# Designing a minibinder against a RelE/ParE family toxin

The binder covered an exposed β-strand of the target and the helices beside it, a surface of hydrophobic side chains bordered by charged ones. The target was a type II toxin-antitoxin system RelE/ParE family toxin from a Candidatus Bathyarchaeota archaeon.

Target sequence: MIGVNSNFDVELKNPCGKQKDYCLNCHSQFLKVRPNIHGVVVTKRFFKDLKDNEQAKEIVRAILDCSSADFYELHKFEEHVAGCMVFRAKKERMHIVYCVDKNMRIIFMRVFKNFKEYEKFLDDKKELRKLIMQV

Starting minibinder, 63 residues: PDEELIEYLRQELKKADPDSEEWKELLKALSRAMGASVKNIAGRPFFYFPDKNIFLEVADLIN

Computed backbone of the complex, before any changes:
Amino acid sequence: MIGVNSNFDVELKNPCGKQKDYCLNCHSQFLKVRPNIHGVVVTKRFFKDLKDNEQAKEIVRAILDCSSADFYELHKFEEHVAGCMVFRAKKERMHIVYCVDKNMRIIFMRVFKNFKEYEKFLDDKKELRKLIMQV
Amino acid sequence: PDEELIEYLRQELKKADPDSEEWKELLKALSRAMGASVKNIAGRPFFYFPDKNIFLEVADLIN
Repeated sequence: MIGVNSNFDVELKNPCGKQKDYCLNCHSQFLKVRPNIHGVVVTKRFFKDLKDNEQAKEIVRAILDCSSADFYELHKFEEHVAGCMVFRAKKERMHIVYCVDKNMRIIFMRVFKNFKEYEKFLDDKKELRKLIMQV
Repeated sequence: PDEELIEYLRQELKKADPDSEEWKELLKALSRAMGASVKNIAGRPFFYFPDKNIFLEVADLIN
């Protein structure tokens, strides 16, 4: 609970530059729920996206192991989608979309190799909702 | 029936050394009993359930 009932918690580093405080707040929000997560789900599409992508696999391990905020940028969607907290983890050109669902499971949904593909995915959110509902 | 076998195998997996060949064979047996296969994703074992097209982490199902 960073910034609510604590004077100053240990601040997580984020390489995001001028959006550093926003990214650190997003990491804090994920770390707040992480201890209550009791399931990890991977969609078929995410499994395909990971094929031959060792950098994305490294980011997945970092998310699951709660590695330093210095390792990847994290952005939480402002709105829930299908009742889920949705996150995008970014490192270099890789964008990983995952969520925490109502049952406190983490669901890995997509990997994008560049921002343009990620941006198209965000425009109407139809695929995002479909992936969540398949679980 | 399958539920008794699944629970037996789950209990045997809790006892077995995760680095052992016994653990690997028990995991295969459990996956077959559940109608799943085992896949490695980012260094972690998952059960793949083809009827739902989803992967669930093994550790979460064994406890």

The binder's third strand paired with the target's backbone at V40, V42 and K44. Its first two strands and the loop between them added side-chain contacts, reaching target F47, K57, V60, L64 and D65. Every structure and every effect on binding described here came from computation rather than experiment.

## Trial 1: F55D

Binder F55, in the third strand, made a backbone hydrogen bond with target V42 and rested against V42, T43, K44 and F47. With aspartate in its place, predicted affinity fell sharply. No reliable complex emerged, probably because a short, charged side chain left the hydrophobic surface uncovered and was costly to bury.

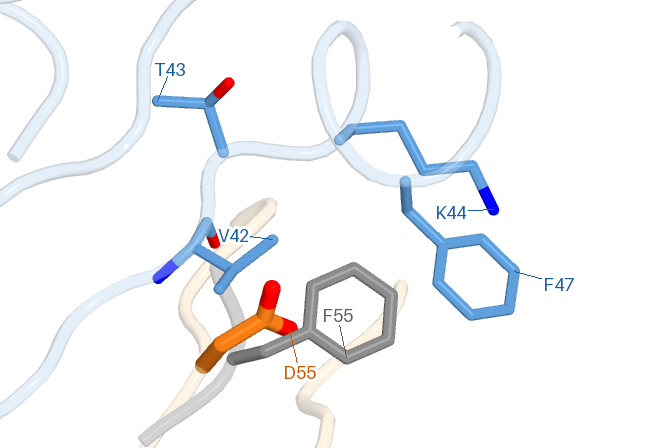
F55D laid onto the earlier pose, with the old side chain gray, the new one orange, and target V42, T43, K44 and F47 blue. In every panel, a dashed line is a polar contact in that particular model; a bond that most other predictions lack is treated as absent in the text.

## Trial 2: F55Y

The same binder phenylalanine, lying across target V42, T43, K44 and F47, became tyrosine. Predicted affinity fell steeply, and the binder could not be placed with confidence. Tyrosine differs only by a hydroxyl, which suggested that the site disfavored extra polarity or length at the tip of the ring.

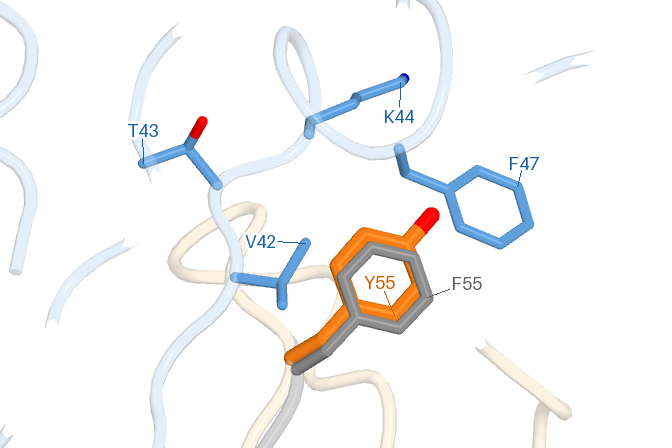
F55Y beside target V42, T43, K44 and F47.

## Trial 3: R44Q

In the second strand, binder R44 leaned on target L64 and formed a salt bridge with D65. Changing it to glutamine brought a large fall in predicted affinity. The binding geometry became uncertain. Shorter and neutral, glutamine cannot form a salt bridge, and that link may have helped hold the binder in its original orientation.

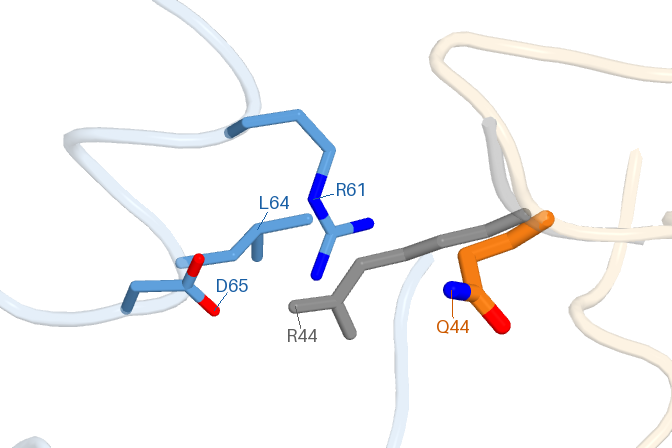
R44Q near target R61, L64 and D65.

## Trial 4: I41K

Lysine replaced binder I41, a first-strand residue nestled against target V42 and F47. Predicted affinity fell far below that of the starting design, with no dependable model of the complex. The likely cost was putting a charge where a branched hydrocarbon had covered nonpolar surface.

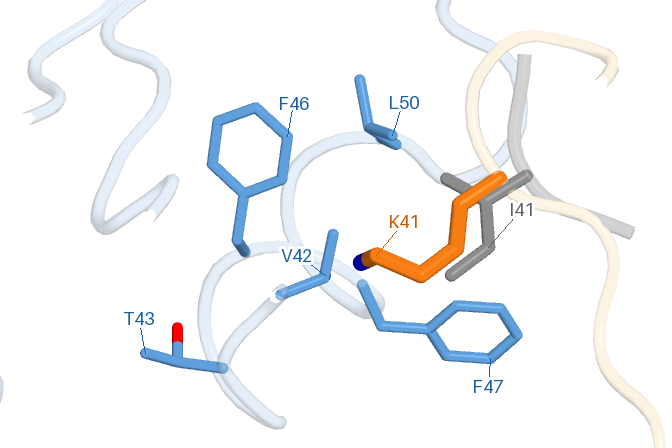
I41K laid onto the earlier pose, among target V42, T43, F46, F47 and L50.

## Trial 5: N53W

Binder N53, whose backbone hydrogen-bonded to that of target K44, was mutated to tryptophan. The result was a steep fall in predicted affinity. No trustworthy arrangement was available to inspect, but the bulky indole may have crowded this end of the third strand or disfavored the backbone shape needed for pairing.

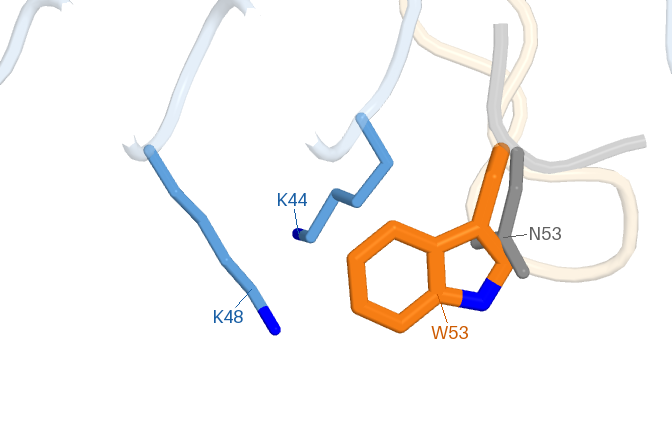
N53W laid onto the earlier pose, near target K44 and K48.

## Trial 6: A42V and F55M

Binder A42, in a loop touching target K57 and V60, became valine, while binder F55, on target V42, T43, K44 and F47, became methionine. Predicted affinity stayed about level, and neither mutation was kept.

The valine reached target R61 as well. The methionine kept the backbone bond and the packing with target V42 and F47 but lost T43 and K44, and binder K39 came to rest on target F47. A flexible nonpolar residue thus seemed tolerable at position 55, although a gain at one site could have masked a loss at the other.

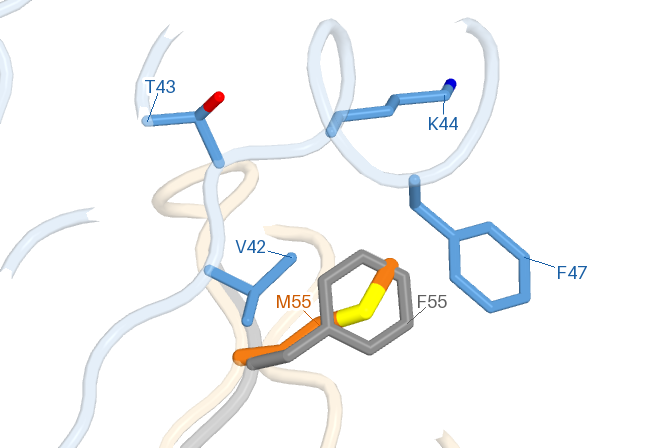
F55M beside target V42, T43, K44 and F47.

## Trial 7: I41V and K52Y

This trial shortened binder I41, which contacted target V42 and F47, to valine and put tyrosine at binder K52, a loop residue with no lasting target contact. Predicted affinity fell heavily, and the binder's placement became unreliable. Losing one carbon at position 41 may have loosened the packing, but the tyrosine could also have disturbed the loop.

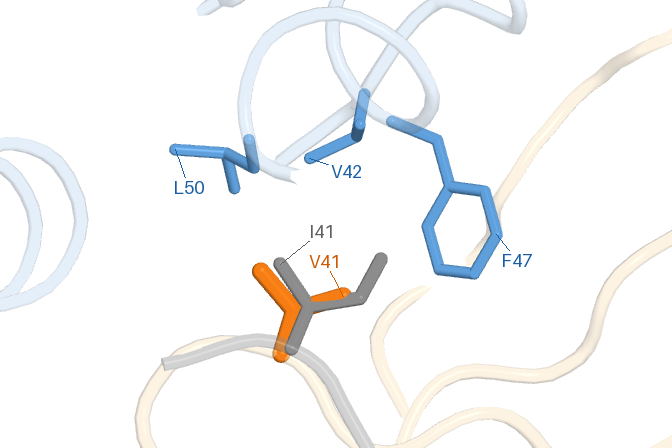
I41V laid onto the earlier pose, near target V42, F47 and L50.

## Trial 8: D60S

Binder D60, in the third helix, sat against target G39 and hydrogen-bonded to the backbone of V40. When it became serine, predicted affinity rose, making this the best design so far. D60S was carried forward.

Serine made the same contacts, while binder L56 drew back from target V41, so the contacts alone did not explain the gain. Possibly a small, neutral hydroxyl was cheaper than a carboxylate to strip of water beside the target's backbone.

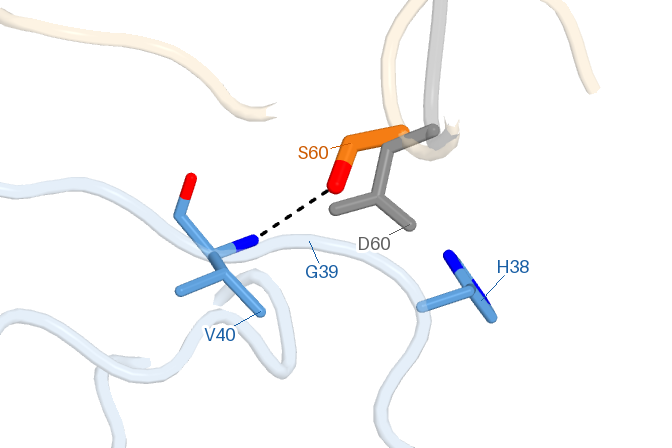
D60S next to target H38, G39 and V40.

## Trial 9: R44M and Y48A

Binder R44 touched target L64, paired with D65 and lay near the similarly charged R34, while binder Y48 only grazed target K44. With methionine and alanine at these respective positions, predicted affinity hardly moved, and the pair was not retained.

The binder, however, sat differently. Its M44 brushed target Q134, and its A48 made faint contact with target V40 and V41. This result therefore did not show that the salt bridge was dispensable in the original arrangement.

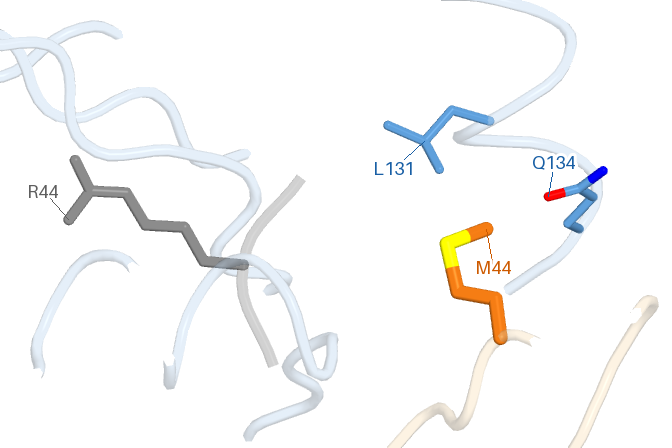
R44M with the old binder laid onto the new pose, near target L131 and Q134.

## Trial 10: F55Y

Tyrosine replaced binder F55 in the design carrying D60S, where the ring still covered target V42, T43, K44 and F47. Predicted affinity fell, so phenylalanine stayed. This time the modelled complex held together, with the same neighbors and backbone bond. The penalty presumably came from accommodating the hydroxyl, since a side chain can touch the same residues and still suit them less well.

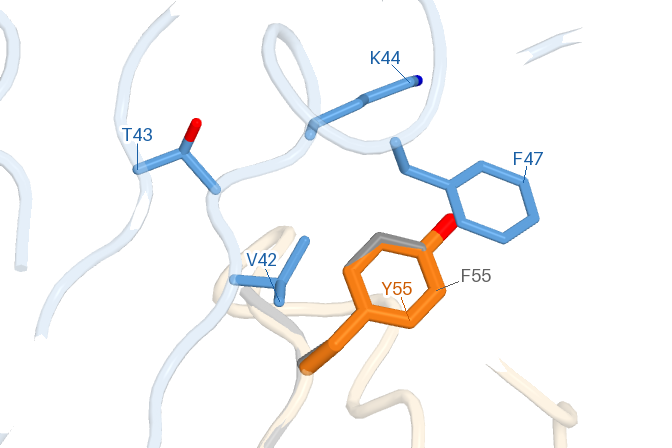
F55Y against target V42, T43, K44 and F47.

## Trial 11: E12R and S31A

Binder E12 in the first helix became arginine, and S31 in the second became alanine; neither had engaged the target steadily. Predicted affinity was essentially unchanged, and both mutations were dropped. The new residues also stayed off the interface. Elsewhere, binder S60 traded its packing against target G39 for a hydrogen bond to the backbone of H38, and binder N53 lost its backbone bond to target K44, with no evident net effect.

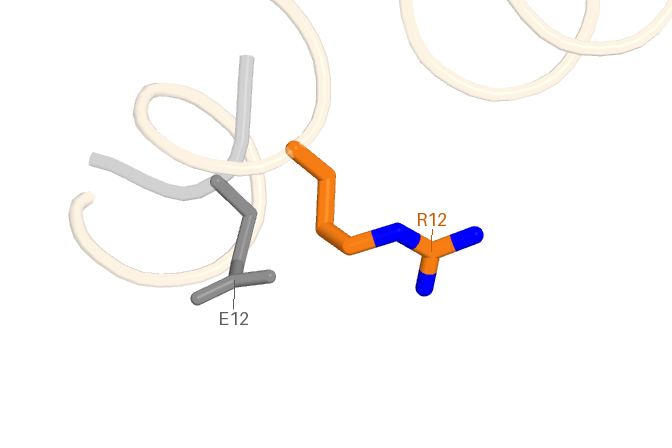
E12R, with no target residue close enough to draw.

## Trial 12: A42V and L56I

Valine replaced binder A42, against target K57 and V60, and isoleucine replaced binder L56, which only skimmed target V40 and V41. Together they raised predicted affinity, and both joined D60S in the best design so far.

The valine added target R61 to its neighbors, whereas the isoleucine remained marginal. Binder Y48 gained a hydrogen bond to target K44, and binder R44 no longer lay close to target R34. Fuller packing against the target helix was a plausible cause, as was isoleucine's preference for strands. Neither mutation was tested alone, and A42V had brought no net gain alongside F55M, so the credit belonged to the pair.

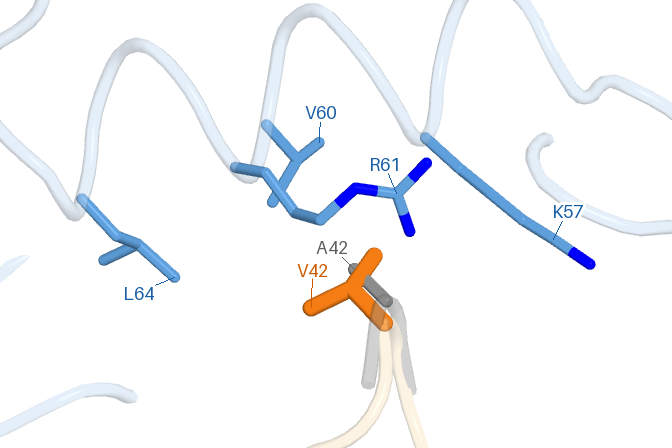
A42V facing target K57, V60, R61 and L64.

## Trial 13: P1M and N53E

Binder P1, which had no regular target partner, became methionine. Binder N53, which lay against target K44 and made backbone hydrogen bonds to K44 and Q134, became glutamate. Predicted affinity held roughly steady, and the pair was set aside. Glutamate preserved the contacts with target K44 but not Q134, and binder Y48 lost its hold on K44. The methionine found no stable contact.

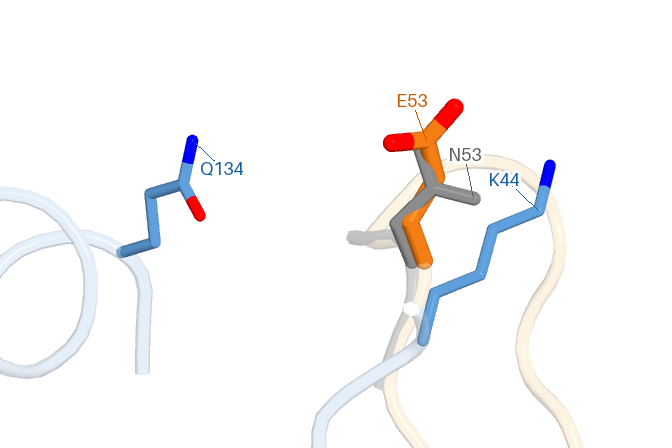
N53E near target K44 and Q134.

## Trial 14: N53E

Here binder N53, the neighbor of target K44 and Q134, was changed to glutamate alone. There was no appreciable change in predicted affinity, so asparagine remained. Glutamate kept the backbone bond and packing with target K44 and added a salt bridge to it, but the Q134 bond and binder Y48's contacts with K44 disappeared. The new ion pair may simply have replaced interactions of similar worth.

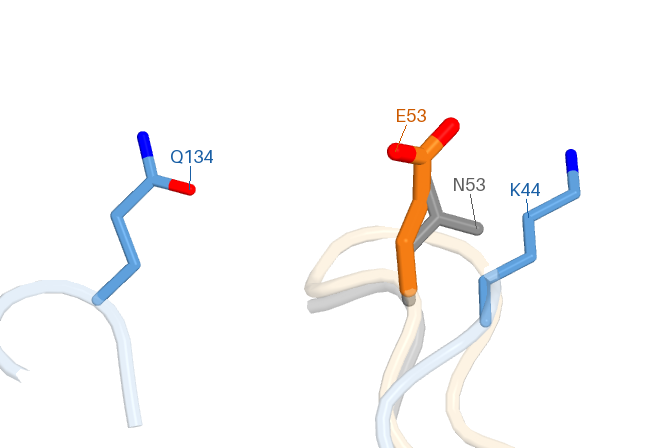
N53E alongside target K44 and Q134.

## Trial 15: F46L

In the second strand, binder F46 covered target V40 and V42. Substituting leucine made predicted affinity fall sharply. Leucine reached target V42 but no longer V40; binder Y48 also lost its hydrogen bond to target K44, while binder K39 settled on target F47. Hydrophobicity alone was apparently insufficient, and the broad ring seemed necessary to span both valines.

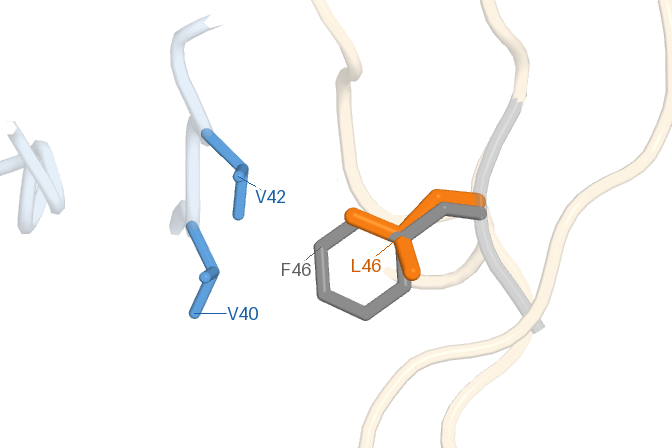
F46L over target V40 and V42.

## Trial 16: E3L and N40S

Leucine replaced binder E3 in the first helix, and serine replaced binder N40 in the first strand. Neither original residue had a persistent target contact. Predicted affinity remained about the same, and the mutations were not adopted. Neither new side chain engaged the target, and binder F55 lost its contact with target T43 at little apparent cost.

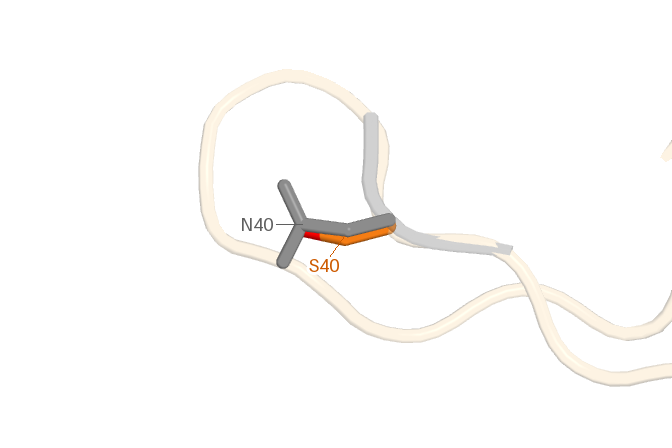
N40S, with no target residue near enough to show.

## Trial 17: E12K

Lysine reversed the charge of binder E12, a helical residue outside the interface. This left predicted affinity much as it was, and glutamate was retained. Like arginine earlier, lysine found no steady partner, suggesting that charge here mattered little to the target.

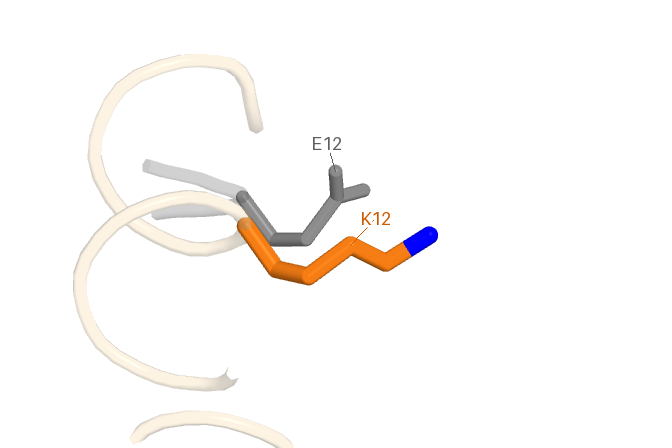
E12K, with no target residue in drawing range.

## Trial 18: A29E

Binder A29, a second-helix residue without a consistent target contact, became glutamate. Predicted affinity neither rose nor fell appreciably, and the best design so far stood. Glutamate also stayed clear of the target, probably leaving its charge in water.

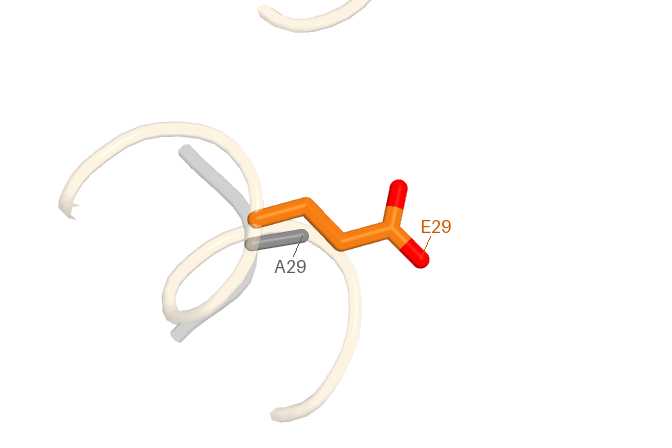
A29E, with no target residue close enough to appear.

## The final design and what the target favored

The best design overall came from trial 12 and carried A42V, L56I and D60S. Its predicted affinity was far above that of the start, and its interface was modelled with confidence.

Final sequence: PDEELIEYLRQELKKADPDSEEWKELLKALSRAMGASVKNIVGRPFFYFPDKNIFIEVASLIN

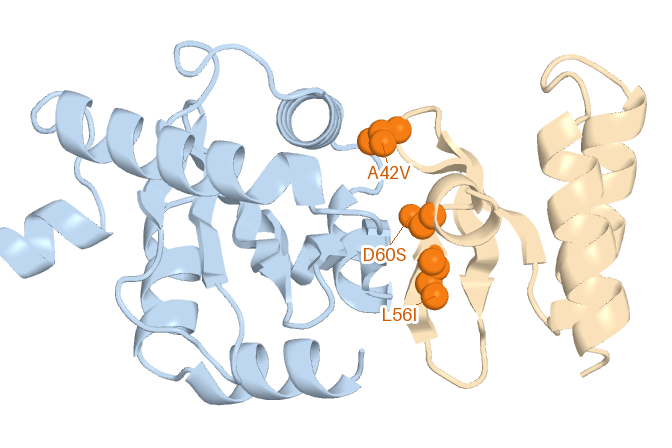
The final complex, with the target pale blue, the binder pale orange and the side chains that differ from the start as orange spheres.

The predictions favored a binder that paired its backbone with the target's through positions 53, 55 and 57 and covered target V40, V42 and F47 with well-fitted nonpolar side chains. That meant isoleucine at binder position 41 and phenylalanine at 46 and 55, with methionine a possible alternative at 55.

Around this core, they favored a small, neutral hydrogen-bonding residue at binder position 60, and valine at 42 together with isoleucine at 56. Arginine at binder position 44 suited target L64 and D65 in this orientation, while either asparagine or glutamate served at 53. The mutations tried in the first two helices offered no clear gain.

The changes to avoid, according to the predictions, were lysine at binder position 41, aspartate or tyrosine at 55, a smaller leucine at 46, glutamine at 44 and bulky tryptophan at 53. Above all, the modelled interface fared best when the target's hydrophobic patch stayed fully covered by nonpolar groups.